# Reading an antibody interface on an ACT domain-containing protein

The target is an ACT domain-containing protein from Candidatus Micrarchaeota, and the sequence shown may be just one domain of it. The site spans helices, strands and loops, mixing hydrophobic side chains with charged ones.

Target sequence: MKELLVLAKDRIGLLADLSYALGQENVNIESISADTMGDKAVIHLVVSDEKKGKEILERRGFIVLSSDAMVVKVIDRPGELAKVARTLSDAKVNIKNVQLVTKERNIALYLFRVDNVKKASSLLKGYM

Starting antibody Fv: VH: QVQLVQSGAEVKKPGASVKVSCKASGYTFELHWIHWVRQAPGQGLEWIGKILPYSGYTHFNQKFEDRATLTVDRSTSTVYMELSSLRSEDTAVYYCAKAWENDLDYWGQGTTVTVSS VL: DIQMTQSPSSLSASVGDRVTITCRTSGNIHGFLAWYQQKPGKAPKLLIYNANNLEDAVPSRFSGSGSGTDYTLTISSLQPEDFATYYCQHYFDFPTTFGGGTKVEIK

A model of the two together, with the target as the first chain:
């Protein structure tokens, strides 16, 4: 699977700029979806050449996440992050790292790195 | 509040190396680029390169590519810039600066590096 | 490399004057341009990003405009604290480069 997960500053022309950068070096976008929260965008890409696409985007200052990463929306109140972490641990998914990406209103966007992204994504569908 | 605190001034002889630290605080360290920019006395700004602490990805101005090294210590939220084979024209103030992409929104205080015989 | 030609290299102006600084590029940078202010002995400070977006806490007398290869920083009414050197930066392609600077002196 030639999938890239990208964090970016949400701005006018973001998707056009990303598409232009890849197209200039003959990397086709086969699938794209973007979700925004506050001043951040989470972009899921399927590209014709993952390695080349990653290099192009990093060169342009985009943040390309590792294959063990996922982005999770959590209610910004005490104990809610702990509930997500417990759901993963109960299913024997190890959390390598958690980082806050942004907050808006009462929602926080977290970057999780885990040892089983496929299982974690299935368990946390309602948070994504 | 975002802070980038750099190591102190250095005096070096030609042919030596210098390593400048940049300690970050007040933001999610791994999810922002650190750029390095230098300014020779009375001169403009010159981009050296950048590192993303999340991945360790580096990209350099080709002028510095064979002499510059960027590294990261995630446990201390610190980036290091090392420049080898120093010569007198490397005398400058060296800045680290933070960016979400490429617009440098917070800068360190600068580190003066003087190369003289 | 995309070359940045900044003009003028210096200027003198009075408090209250409208000041215009230009940055011309050797190739189209598609609005990927920032403006910085640097006071003597200090690090540069971001004023404008993406050609025309004012950075937080920057006074509204600063504005940016332009497209393609021609960009402008305008100070609508020069204040004593605006005495500084100004730099443009492109970040469309590698390496990111800076203009030569414009020193603004108060008459």
């Amino acid at each position: 699977m030639k999938e890239l997960l990208v964090l970016a500053k949400d701005r006018i022309g973001l998707l056009a700029d990303l598409s232009y950068a890849l197209g200039q070096e003959n990397v086709n976008i086969e699938s794209i979806s973007a979700d925004t929260m506050g001043d951040k965008a989470v972009i899921h890409l399927v590209v014709s050449d993952e390695k080349k696409g990653k290099e192009i985007l990093e060169r342009r200052g985009f943040i390309v996440l590792s294959s063990d990463a996922m982005v999770v929306k959590v209610i910004d109140r005490p104990g809610e992050l702990a509930k997500v972490a417990r759901t993963l641990s109960d299913a024997k998914v190890n959390i390598k790292n958690v980082q806050l990406v942004t907050k808006e209103r009462n929602i926080a966007l977290y970057l999780f790195r885990v040892d089983n992204v496929k299982k974690a994504s299935s368990l946390l569908k309602g948070y994504m | 509040q975002v802070q980038l605190v750099q190591s102190g001034a250095e005096v070096k002889k030609p042919g030596a190396s210098v390593k400048v630290s940049c300690k970050a605080s007040g933001y999610t360290f791994e999810l922002h680029w650190i750029h390095w920019v230098r300014q020779a006395p009375g001169q403009g700004l010159e981009w050296i390169g950048k590192i993303l602490p999340y991945s360790g990805y580096t990209h350099f101005n080709q002028k510095f590519e064979d002499r510059a090294t960027l590294t990261v210590d995630r446990s201390t939220s610190t980036v290091y810039m090392e420049l080898s084979s120093l010569r007198s024209e490397d005398t400058a103030v060296y800045y680290c600066a933070k960016a979400w992409e490429n617009d440098l929104d917070y800068w360190g205080q600068g580190t003066t590096v003087t190369v003289s015989s | 490399d995309i070359q940045m030609t900044q003009s003028p290299s210096s200027l003198s102006a009075s408090v209250g004057d409208r000041v215009t600084i230009t940055c011309r590029t050797s190739g189209n940078i598609h609005g990927f341009l920032a403006w910085y202010q640097q006071k003597p002995g200090k690090a540069p400070k971001l004023l404008i990003y993406n050609a025309n977006n004012l950075e937080d806490a920057v006074p509204s007398r600063f504005s940016g405009s332009g497209s393609g290869t021609d960009y402008t920083l305008t100070i609508s009414s020069l204040q004593p604290e605006d005495f500084a050197t100004y730099y443009c930066q492109h970040y469309f392609d590698f390496p990111t480069t800076f203009g030569g600077g414009t020193k603004v002196e108060i008459k």

All structures and changes in binding described here are predicted, not measured. Binder residues carry H: for the heavy chain or L: for the light chain, and target residues have no prefix. Numbering runs sequentially along each chain rather than following an antibody scheme. Each design is built on the running best, initially the starting Fv.

## CDR-H1 and the target's strands

The first design pairs H:Glu30 to Asp with L:Phe94 to Leu; predicted affinity decreases relative to the running best. The shorter acid still hydrogen-bonds to Gln99, and leucine lies against Arg59 as the ring did. With these contacts kept and others gained nearby, the loss has no evident explanation.

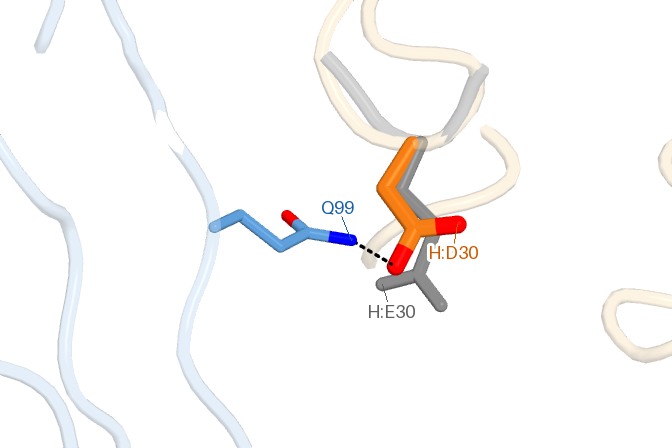
H:Glu30 to Asp beside Gln99, with the old side chain gray, the new one orange and the target blue. In every panel, a dashed line is a polar contact in that particular model; the discussion ignores those that don't recur across predictions.

As a result of H:Thr28 to Arg and L:Phe94 to Trp, predicted affinity falls sharply. The threonine touches Gln99 and hydrogen-bonds to the Leu100 backbone, while the phenylalanine meets Arg59. The variant cannot be placed reliably on the target. Both replacements are larger, so crowding is one possible cause.

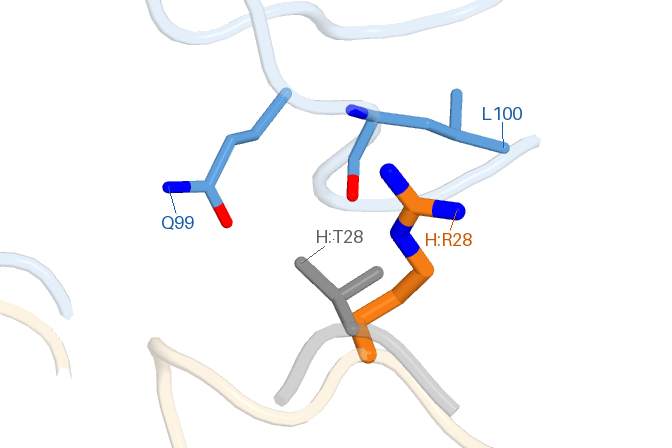
H:Thr28 to Arg, with Gln99 and Leu100.

If H:Glu30 to Ser and H:Trp33 to Met were made, binding would probably be severely compromised. Serine keeps the hydrogen bond to Gln99 but loses the packing. Methionine still touches Gly61, yet gives up tryptophan's contact with Glu58 and its hydrogen bond to the Gly61 backbone. An indole offers a broad face and an NH donor, which may be why it suits this spot.

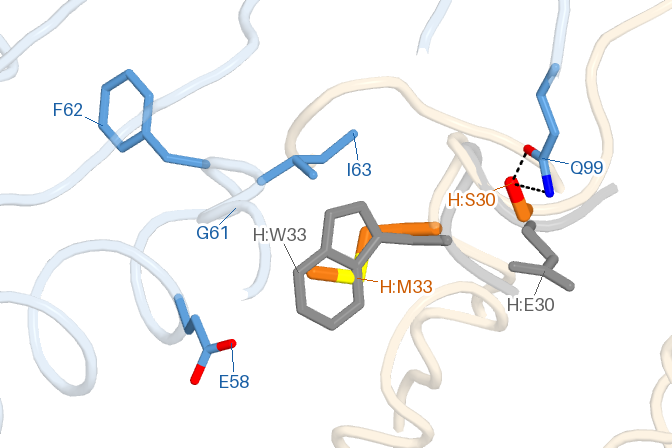
H:Trp33 to Met and H:Glu30 to Ser, with Glu58, Gly61, Ile63 and Gln99.

The next variant carries H:Leu31 to Lys and H:Leu52 to Ile; computed affinity is far below the running best, still the starting Fv. H:Leu31 ordinarily sits among Leu7, Val101 and Leu111, and H:Leu52 rests on Ile63. No dependable structure emerges, but a charge in that hydrophobic cluster is plausibly costly.

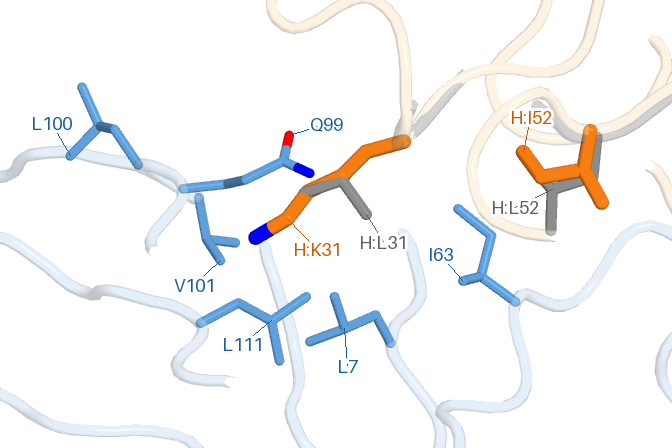
H:Leu31 to Lys and H:Leu52 to Ile, overlaid on the earlier pose near Leu7, Ile63, Val101 and Leu111.

## CDR-H3 and the surface around Lys9

With H:His32 to Asn and H:Trp100 to Phe, predicted affinity increases, and both mutations are carried forward. Neither side chain at heavy position 32 holds a steady target contact. Phenylalanine keeps tryptophan's contacts with Ala8, Lys9, Lys40 and Ile63 and adds Leu7. The smaller ring may fit better between the hydrophobic residues and the lysines' carbon chains, though either mutation could be responsible.

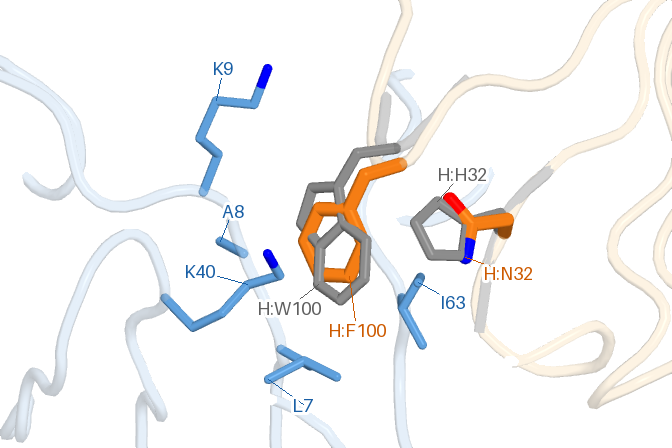
H:Trp100 to Phe and H:His32 to Asn, with Leu7, Ala8, Lys9, Lys40 and Ile63.

If H:Leu52 to Phe and H:Asp103 to Ser were added, binding would be expected to suffer badly. The first puts a bulkier group where leucine meets Ile63, and the second removes the charge that forms a salt bridge with Lys9. Either could hurt, and the modelled complex is too uncertain to show new contacts.

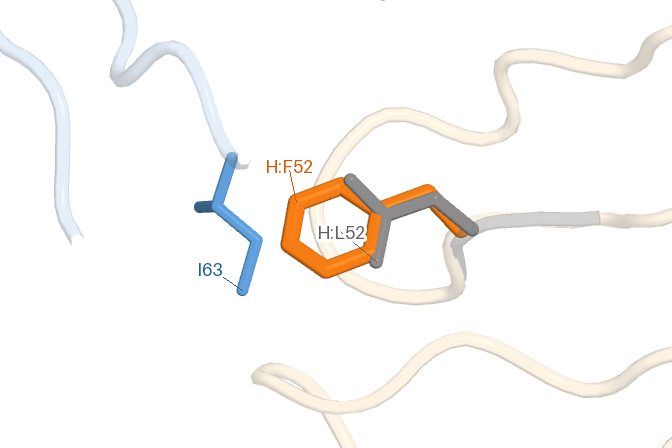
H:Leu52 to Phe beside Ile63.

Another design combines H:Glu101 to Arg with L:Phe92 to Tyr; predicted affinity drops steeply. In the running best, the glutamate pairs with Arg11 and touches Phe62, while L:Phe92 leans on Tyr20. The variant's placement is unresolved, so repulsion between the new arginine and Arg11 remains an inference.

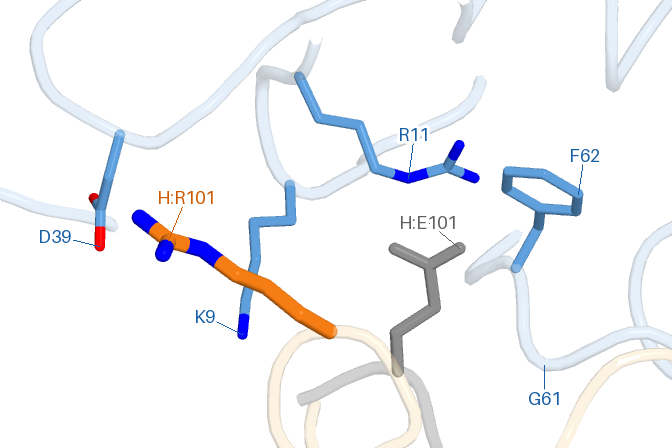
H:Glu101 to Arg, overlaid on the earlier pose near Lys9, Arg11, Gly61 and Phe62.

As a result of H:Phe100 to Tyr and L:Phe94 to Ile, computed affinity decreases greatly. Tyrosine gains a hydrogen bond to the Ala8 backbone but loses Leu7, and isoleucine keeps Arg59 but loses Arg60. The salt bridge from H:Asp103 to Lys9 disappears, while one forms between L:Asp93 and Arg59. New polar contacts apparently need not repay what is disturbed.

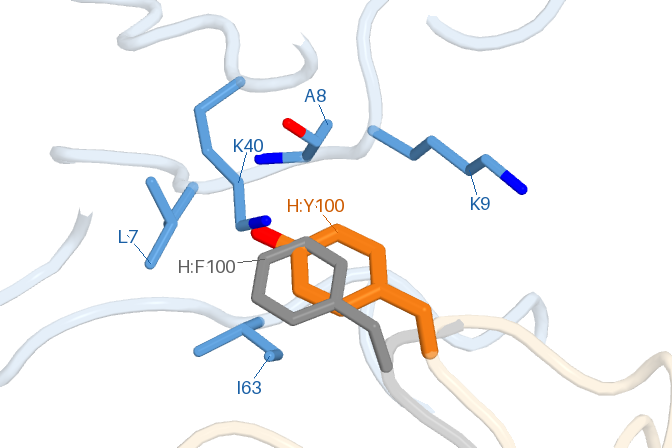
H:Phe100 to Tyr among Leu7, Ala8, Lys9, Lys40 and Ile63.

If H:Asn102 to Gly and L:Gly31 to Asn were made, binding would probably improve, so this design becomes the running best. Glycine gives up a hydrogen bond to the Arg60 backbone, and light position 31 has no lasting contact before or after. H:Trp33 now reaches Phe62 and Ile63, while H:Glu101 trades its Arg11 salt bridge for packing against Lys9. Glycine's flexibility may let the loop and its neighbours settle differently.

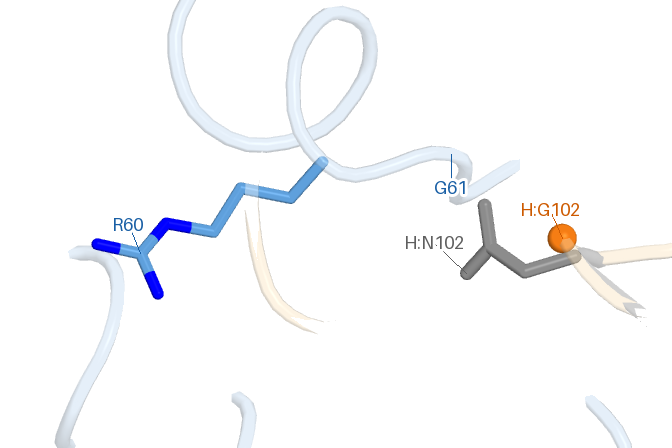
H:Asn102 to Gly, with Arg60 and Gly61.

## CDR-H2 and the other loops

The variant with H:Ser55 to Val and H:His59 to Gln has lower predicted affinity than the running best. Valine, like serine, only grazes Glu58, and glutamine keeps histidine's contact with Arg59. Nearby, H:Tyr57 loses its hold on Glu55, while the light chain gains some packing. These shifts leave the cause unclear.

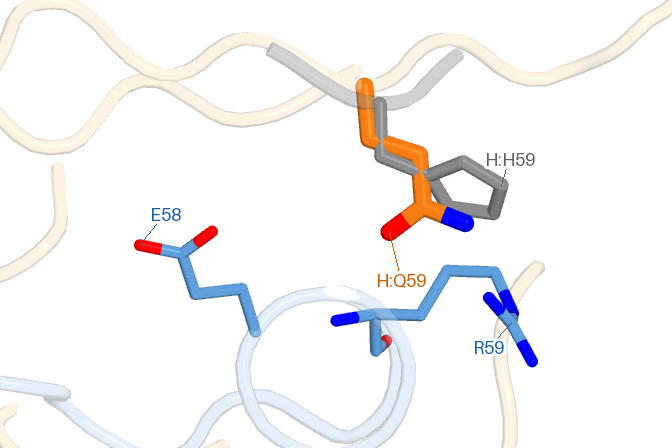
H:His59 to Gln, with Glu58 and Arg59.

Following H:Thr28 to Phe and H:Phe100 to Tyr, modelled affinity falls a long way. H:Phe28 lies against Leu100 and Val101, sacrificing threonine's hydrogen bond and Gln99 contact. H:Leu31 loses Val101, and H:Trp33 loses Phe62 and Ile63. Tyrosine keeps the ring's contacts and again bonds to Ala8. Burying its hydroxyl may carry a cost, although this mutation is never tested alone.

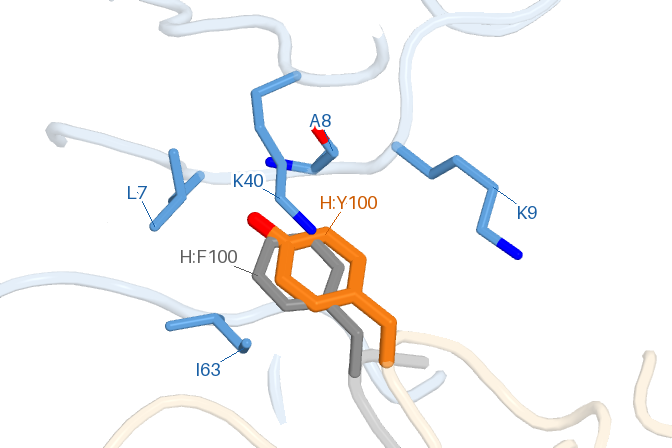
H:Phe100 to Tyr, with Leu7, Ala8, Lys9, Lys40 and Ile63.

Were H:Phe100 to Pro and L:Tyr49 to Lys introduced, binding would be expected to weaken. Proline abandons the ring's whole patch and merely brushes Gly61. In the framework, a tyrosine that scarcely reaches Lys9 becomes a positive charge close to it. Lost packing and repulsion may both contribute.

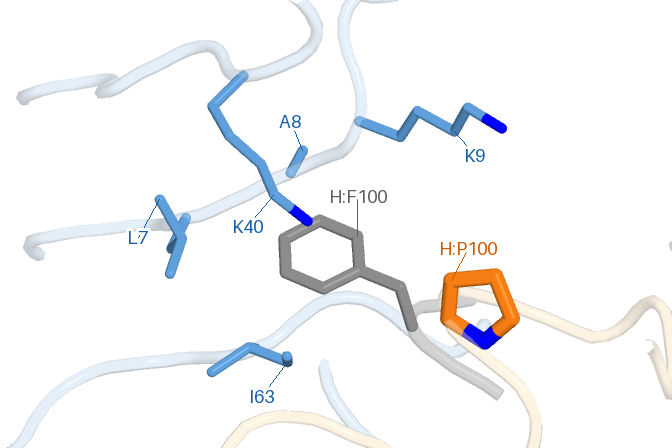
H:Phe100 to Pro, with Leu7, Ala8, Lys9, Lys40 and Ile63.

The next design joins H:Leu52 to Phe with H:Asp103 to Ile; predicted affinity is greatly reduced, and no trustworthy arrangement is found. Isoleucine, like serine, cannot form the salt bridge to Lys9. Both designs that remove the acid also enlarge the residue facing Ile63, however, so the two effects cannot be separated.

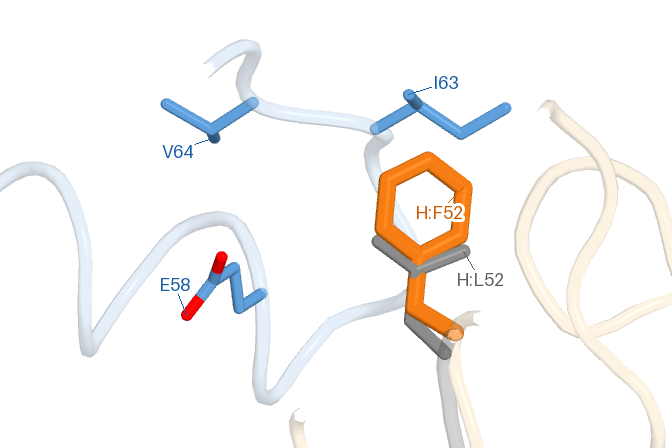
H:Leu52 to Phe, with Glu58, Ile63 and Val64.

As a result of H:Tyr57 to Ser and L:Phe32 to Asn, predicted affinity increases, and both are kept. Serine exchanges tyrosine's packing along Glu55, Glu58 and Arg59, and its hydrogen bonds to Glu55 and the Arg59 backbone, for a hydrogen bond to Glu58. Asparagine replaces ring contacts on Arg11 and Asp17 with a hydrogen bond to Asp17. H:His59 also engages Glu58, and H:Glu101 leaves Lys9 to pair with Arg11 again. Small polar groups may suit these acidic helix residues better than rings do.

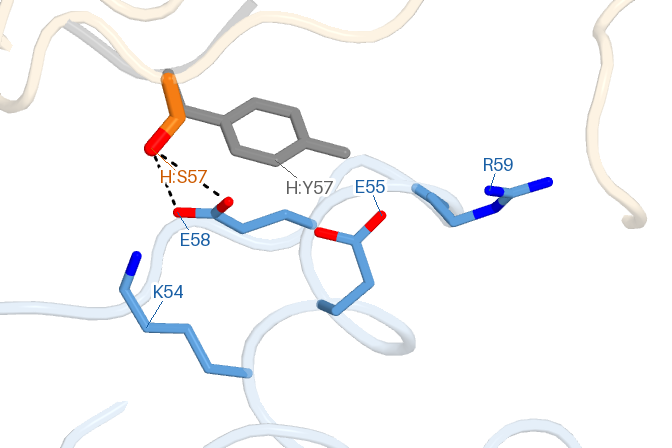
H:Tyr57 to Ser, with Lys54, Glu55, Glu58 and Arg59.

## The whole interface

This last design is the best overall, with predicted binding far better than the start. It carries H:His32 to Asn, H:Tyr57 to Ser, H:Trp100 to Phe, H:Asn102 to Gly, L:Gly31 to Asn and L:Phe32 to Asn.

Final sequence: VH: QVQLVQSGAEVKKPGASVKVSCKASGYTFELNWIHWVRQAPGQGLEWIGKILPYSGSTHFNQKFEDRATLTVDRSTSTVYMELSSLRSEDTAVYYCAKAFEGDLDYWGQGTTVTVSS VL: DIQMTQSPSSLSASVGDRVTITCRTSGNIHNNLAWYQQKPGKAPKLLIYNANNLEDAVPSRFSGSGSGTDYTLTISSLQPEDFATYYCQHYFDFPTTFGGGTKVEIK

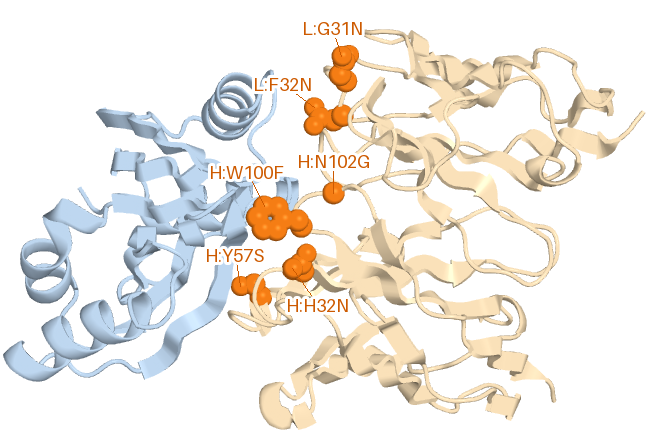
The final complex, with the target pale blue, the binder pale orange and side chains that differ from the start as orange spheres.

The predictions favor a hydrophobic centre: H:Phe100 against Leu7, Ala8 and Ile63, H:Leu31 on Val101 and Leu111, and H:Trp33 and H:Leu52 at Ile63. Around it, the best design keeps rings at H:Tyr54, L:Phe92 and L:Phe94, hydrogen bonds from H:Thr28, H:Glu30 and H:Lys50, and the acids H:Glu101 and H:Asp103 facing Arg11 and Lys9. Also favored are flexible H:Gly102 and the small donors H:Ser57 and L:Asn32 opposite Glu58 and Asp17.

Because the mutations come in pairs, each single preference is tentative. Taken together, the predictions argue against positive charge in the hydrophobic cluster or near Lys9 and Arg11, extra bulk at heavy positions 28 and 52, loss of the H:Trp33 indole, and tyrosine or proline in place of H:Phe100.